# Substitutions in a minibinder against 6-carboxy-5,6,7,8-tetrahydropterin synthase

The binder covered a patch of bacterial 6-carboxy-5,6,7,8-tetrahydropterin synthase formed by strands, adjoining loops and part of a helix. Small residues and accessible backbone groups lay among histidines, a leucine, a tyrosine and several aspartates.

Target sequence: MYELMVKSDFASAHNLRDYKGKCERLHGHNYTVEAYFESRELRENGLAVDFTVLKAALNAVTEELDHKYLNEDVEFFKKNNTSAENIAKYIFDSLKDKTEPAKVVKVCVFESEKARACYYEKRSE

Starting minibinder, 77 residues: GKEEPRPFVLDFLLKHKGEEKPVVAFFDEVDGIASLQRVVSLEGFSKKDLTESHKEQIRKVLKENGYNKVSFEPYKR

In silico complex, binder last:
Amino acid sequence: MYELMVKSDFASAHNLRDYKGKCERLHGHNYTVEAYFESRELRENGLAVDFTVLKAALNAVTEELDHKYLNEDVEFFKKNNTSAENIAKYIFDSLKDKTEPAKVVKVCVFESEKARACYYEKRSE
Amino acid sequence: GKEEPRPFVLDFLLKHKGEEKPVVAFFDEVDGIASLQRVVSLEGFSKKDLTESHKEQIRKVLKENGYNKVSFEPYKR
Repeated sequence: MYELMVKSDFASAHNLRDYKGKCERLHGHNYTVEAYFESRELRENGLAVDFTVLKAALNAVTEELDHKYLNEDVEFFKKNNTSAENIAKYIFDSLKDKTEPAKVVKVCVFESEKARACYYEKRSE
Repeated sequence: GKEEPRPFVLDFLLKHKGEEKPVVAFFDEVDGIASLQRVVSLEGFSKKDLTESHKEQIRKVLKENGYNKVSFEPYKR
């Protein structure tokens, strides 16, 4: 079993709602995303998958969030809090089945250098 | 191909018509130049509404954050 990781950056604006439904002040965040993939086999060229393919798949997802006011510009986030946890799951779900034969197994969203949230699923094999 | 831009965002208070307005400004950075891509506010104030006074405020905020070169033309990806 082989593990591969690619990174992407994006910047978004958001305001979290507290549990009373009240909007907090508008904030910007500079996010780093790490996406982790697994593959069982290598191709004849010695690569499990081309990193440019994985990076392109991740970038396609992060470009949907980049330079966005998440609460207003992204349908999922009109109904779901813009927490790093929800962003990680959103990106994970968006990558599913987009990177065969490598399988996405974890996505980590860094809200800062010191804080990240990850969403993961184990391979079913 | 184009150099890969580095996205970043700053949030700050912008003086507009005698009031301070919270804004978020989005940039792409290439070769030390911060290109303003978008401005967001809760009241719909955006990049198209920027005056020269607003731009001077933005230059000051960028300088305070280590960015000495700014373009108000968006970087084309």

The binder met this surface mainly through three strands. Each trial made one substitution in the current lead, meaning the best design up to that point. All structures and binding outcomes here were computed, and none was measured.

## Trial 1: Phe26 to Arg

Phe26 to Arg, applied to the starting design, yielded a far looser predicted binder. From the binder's second strand, the ring had rested against target Ala11, Ser12, Ala13 and His67. Arginine could not be placed reliably, and its charge probably suited this patch poorly.

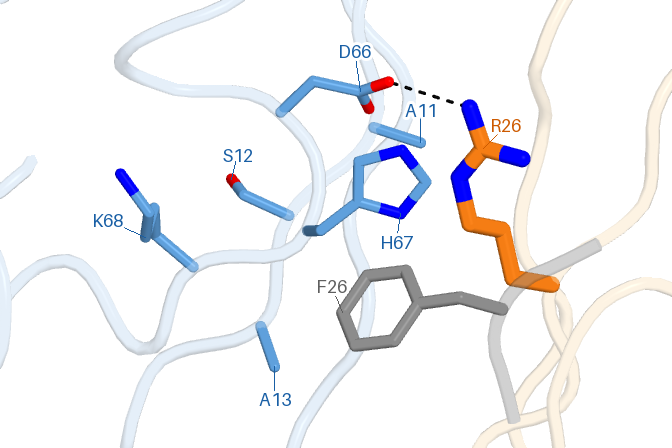
Phe26 to Arg, with the old side chain gray, the new one orange and target residues, including Ala11, Ala13 and His67, blue. Each close-up shows one of several predicted models, with close polar atoms joined by dashes; the text goes by what most predictions agree on, which may be fewer bonds.

## Trial 2: Leu42 to Phe

The Leu42 to Phe variant was expected to bind about as tightly as the current lead and was not kept. This binder loop position extended its contacts from target Leu26 to Asn15 and Arg25, but binder Val40 left target Tyr69, perhaps cancelling the gain.

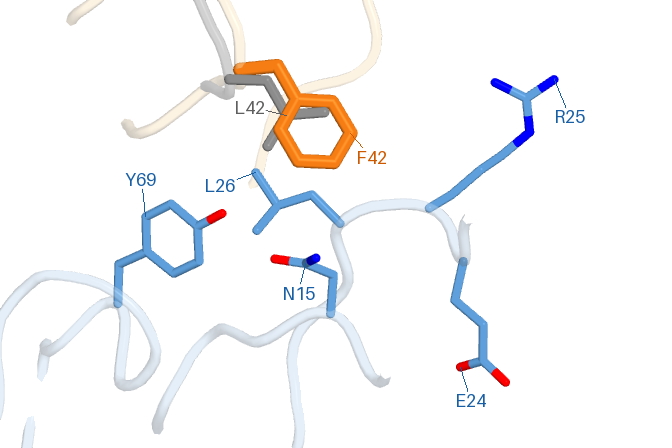
Leu42 to Phe near target Asn15, Arg25 and Leu26.

## Trial 3: Val24 to Trp

Following Val24 to Trp, predicted binding was weaker. The second-strand valine had fitted against target Ala13, Leu26, His27 and Gly28. Tryptophan kept only Leu26, adding a hydrogen bond to its backbone, while binder Asp11 lost its bond to target Gly28. The ring was probably too bulky.

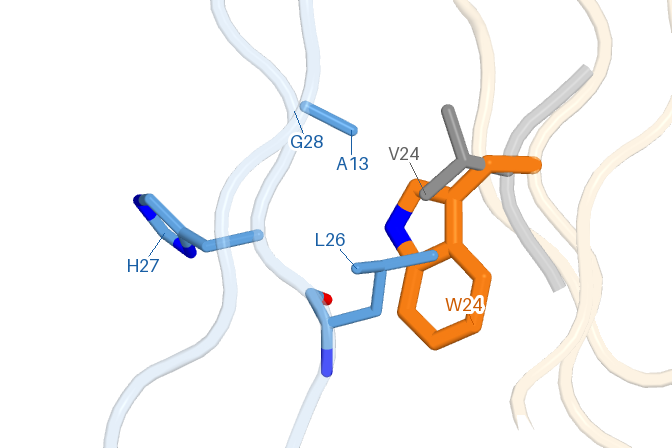
Val24 to Trp near target Ala13, Leu26, His27 and Gly28.

## Trial 4: Phe27 to Leu

Phe27 to Leu yielded a binder modelled as roughly equivalent to the current lead, so phenylalanine stayed. This second-strand residue had only grazed target His67. Leucine formed a backbone hydrogen bond to it, and binder Asp28 no longer sat near the like charge of target Asp66, yet neither change brought an evident benefit.

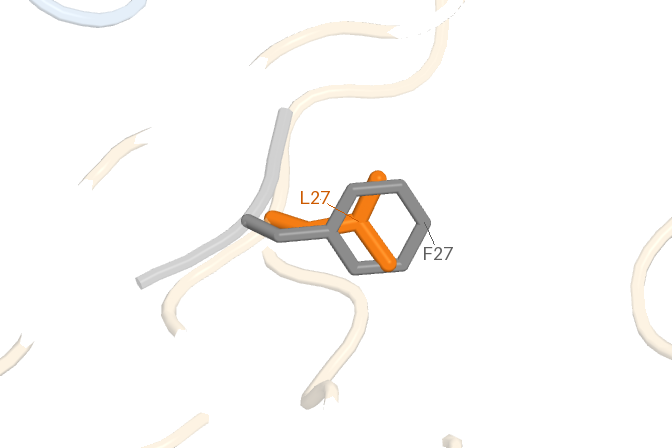
Phe27 to Leu, with no target residue near enough to be drawn.

## Trial 5: Leu42 to Asn

The Leu42 to Asn variant was expected to bind more tightly, and it became the current lead. Asparagine retained the contact with target Leu26, which binder Val40 now also reached, while binder Pro7 left target Asp9. A polar residue may have suited this loop better, although no new hydrogen bond explained the gain.

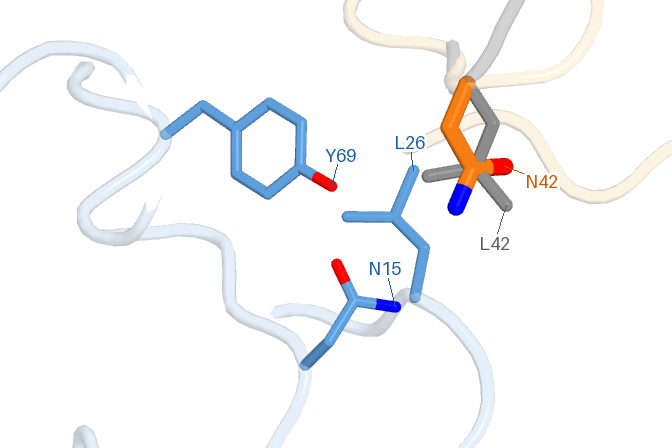
Leu42 to Asn near target Asn15, Leu26 and Tyr69.

## Trial 6: Val24 to Ile

After Val24 to Ile, the design bound more weakly in the prediction. Isoleucine touched target Ala13, Leu26 and His27, as valine had. Binder Val40 lost target Leu26, although binder Pro7 gained target Asp9 and Phe10. Together with the tryptophan result, this suggested little room for anything larger than valine.

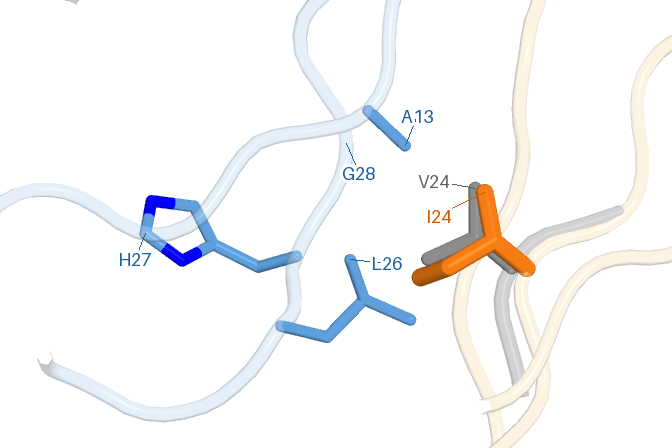
Val24 to Ile near target Ala13, Leu26 and His27.

## Trial 7: Arg38 to Glu

Arg38 to Glu produced a much looser computed binder. From the binder's third strand, arginine had made a hydrogen bond to the backbone of target His67 and a salt bridge with target Asp73. Glutamate held no lasting contact, and its negative charge was probably repelled by that aspartate.

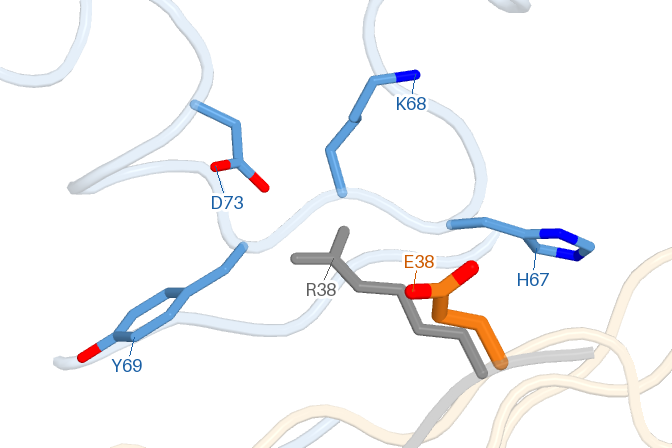
Arg38 to Glu near target His67 and Asp73.

## Trial 8: Arg38 to Asn

The Arg38 to Asn variant was expected to bind more weakly than the current lead. Asparagine preserved the bond to the backbone of target His67 but, being short and neutral, could not replace the salt bridge. Binder Pro7 and Val9 also lost contacts, including the valine's backbone bond to target Asn30.

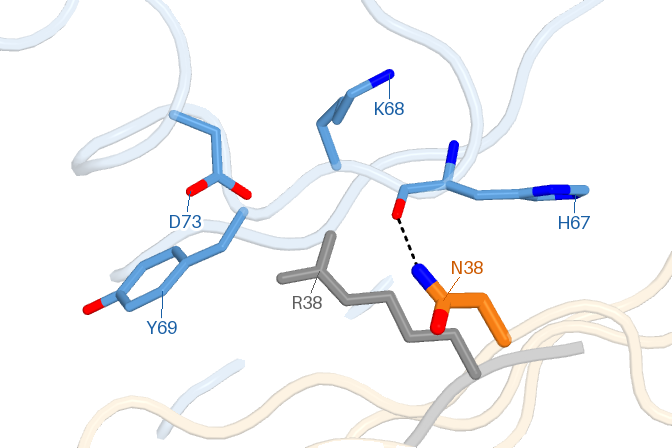
Arg38 to Asn near target His67, Lys68 and Asp73.

## Trial 9: Asp11 to Leu

Following Asp11 to Leu, predicted affinity fell sharply. The first-strand aspartate had touched target His27 and hydrogen-bonded to the backbone of target Gly28. Leucine, whose side chain cannot form such a bond, merely brushed target Leu26. The binder had probably lost a polar anchor.

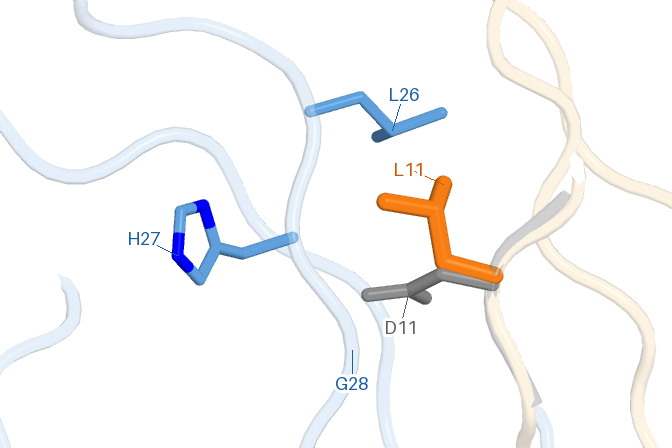
Asp11 to Leu near target Leu26, His27 and Gly28.

## Trial 10: Val9 to Met

Val9 to Met yielded a tighter predicted binder and joined Asn42 in the current lead. The first-strand valine had lain against target Ala11, Gly28 and His29, with a backbone hydrogen bond to target Asn30. Methionine kept all of these and also packed against Asn30. Its longer, flexible side chain apparently covered the surface more fully.

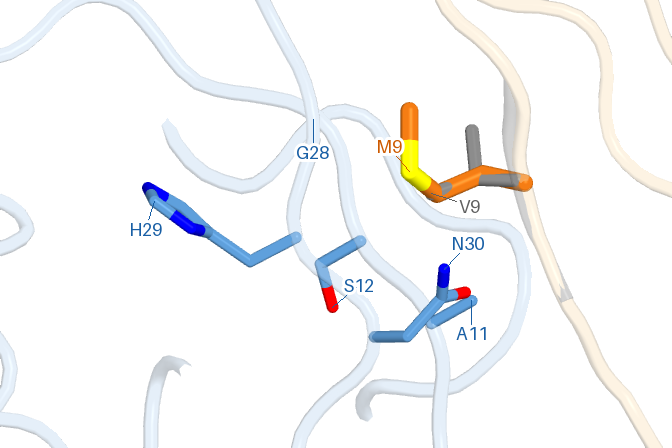
Val9 to Met near target Ala11, Gly28, His29 and Asn30.

## Trial 11: Phe26 to Ala

The Phe26 to Ala variant was expected to bind far more weakly. In the current lead, the ring spanned target Ala11, Ser12, Ala13, His67 and Lys68, whereas alanine reached only His67. Binder Met9 seemed to shift toward the vacancy, giving up its packing against target His29 and Asn30.

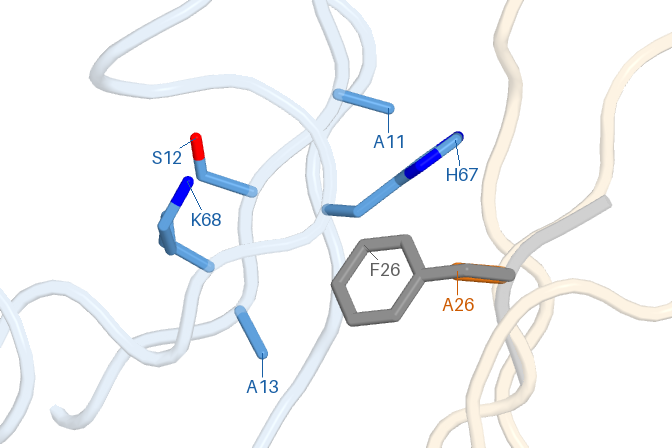
Phe26 to Ala near target Ala11, Ser12, Ala13 and His67.

## Trial 12: Phe26 to Tyr

After Phe26 to Tyr, modelled binding was much weaker. Tyrosine still lay against target Ala11, Ser12 and His67, and it hydrogen-bonded to the backbones of target Ala13 and Lys68. However, binder Val24, Phe27 and Val40 each lost a contact. Accommodating the hydroxyl may have disturbed the surrounding fit by more than the new bonds repaid.

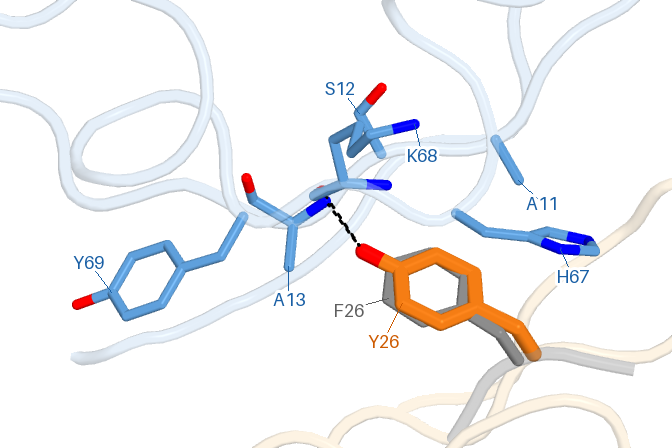
Phe26 to Tyr near target Ala13, His67 and Lys68.

## Trial 13: Phe8 to Val

Phe8 to Val gave a far looser predicted binder. Direct contacts did not explain this, since the first-strand ring had only skimmed target Ala11 and Asn30, and valine still skimmed the latter. Binder Pro7 lost target Asp66, and binder Phe27 lost its bond to target His67, so the ring may have supported the binder's own shape.

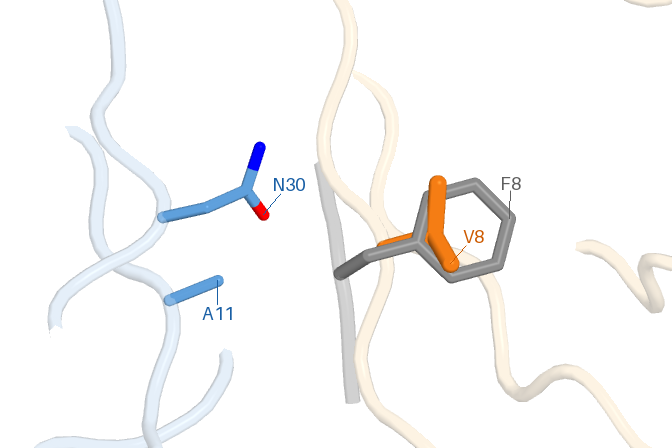
Phe8 to Val near target Ala11 and Asn30.

## Trial 14: Phe27 to Tyr

The Phe27 to Tyr variant was expected to bind less tightly than the current lead. Both residues made a backbone hydrogen bond to target His67. The cost seemed indirect, as binder Asp28 lost its own bond to that histidine and binder Val24 left target Gly28.

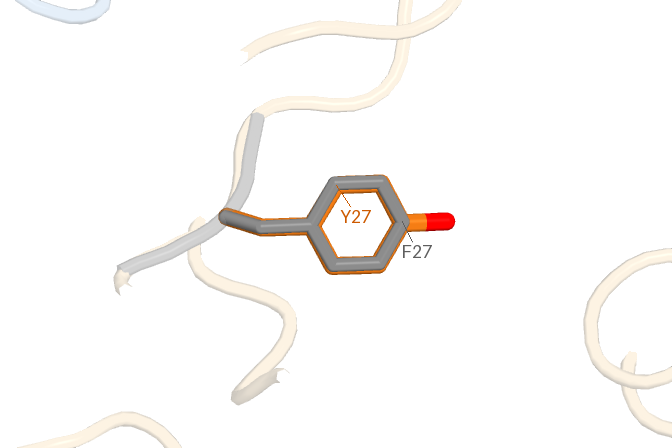
Phe27 to Tyr, with no target residue close enough to appear.

## Trial 15: Asn42 to Glu

Following Asn42 to Glu, predicted binding was stronger, and the variant became the current lead. By this stage asparagine had only light contact with target Asn15, Leu26 and Tyr69. Glutamate hydrogen-bonded to Asn15 and to the backbone of Leu26, and also lay against that leucine. Its longer reach and polar tip probably outweighed the loss of binder Val40's contact with the same leucine.

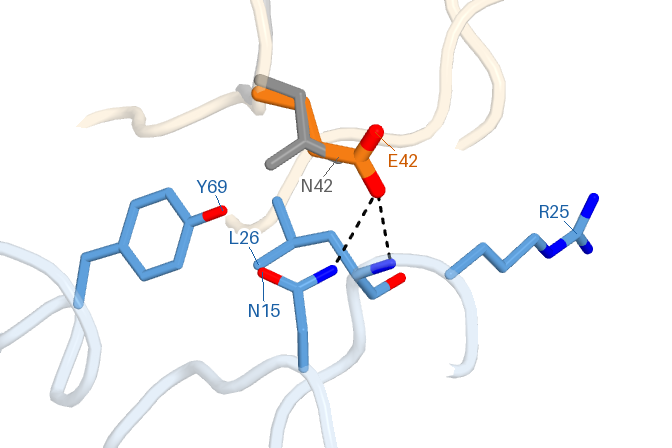
Asn42 to Glu near target Asn15, Arg25 and Leu26.

## Trial 16: Arg38 to Ala

Arg38 to Ala yielded a looser modelled binder. Alanine lost both the bond to the backbone of target His67 and the salt bridge with target Asp73. Across the substitutions at this position, removing the positive charge appeared costly and reversing it more so.

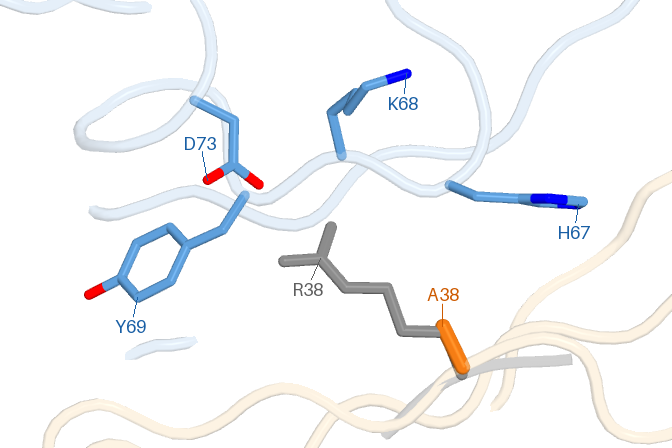
Arg38 to Ala near target His67, Tyr69 and Asp73.

## Trial 17: Met9 to Val

The Met9 to Val variant was expected to bind far more weakly than the current lead. Valine kept the backbone bond to target Asn30 but no longer packed against it. Binder Phe26 also lost target Lys68, and binder Phe27 its bond to target His67, suggesting that methionine helped seat the second strand.

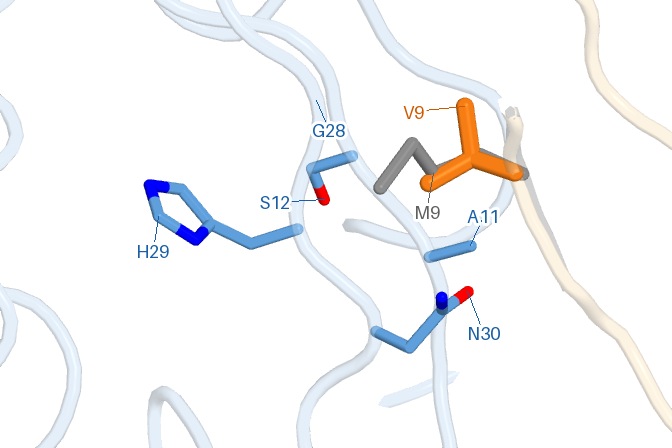
Met9 to Val near target Ala11, Gly28, His29 and Asn30.

## The resulting design and what the target wanted

The best design came from trial 15 and carried Val9 to Met and Leu42 to Glu, the latter by way of asparagine. It was predicted to bind far more tightly than the starting design, with a confidently modelled interface.

Final sequence: GKEEPRPFMLDFLLKHKGEEKPVVAFFDEVDGIASLQRVVSEEGFSKKDLTESHKEQIRKVLKENGYNKVSFEPYKR

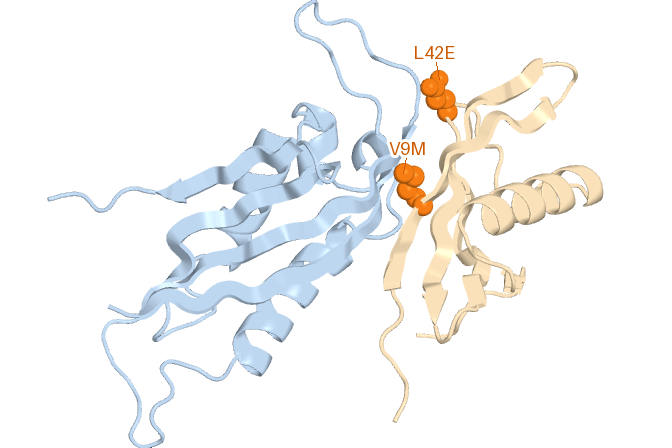
The final complex, with the target pale blue, the binder pale orange and the substituted binder side chains Met9 and Glu42 as orange spheres.

The predictions favored closely fitted nonpolar side chains on the binder: Met9 reaching across to target Asn30, Phe26 covering target Ala11 to Ala13 and His67, and a compact Val24 beside target Leu26 and His27. Around these they favored polar anchors, with binder Asp11 bonding to the backbone of target Gly28, binder Arg38 pairing with target Asp73, and binder Glu42 bonding to target Asn15 and Leu26.

On the binder, they disfavored extra bulk at position 24, a small, charged or hydroxyl-bearing residue at 26, leucine at 11, and a neutral or acidic residue at 38. Position 27 tolerated leucine but not tyrosine, and Phe8 was strongly preferred to valine despite its scant contact with the target.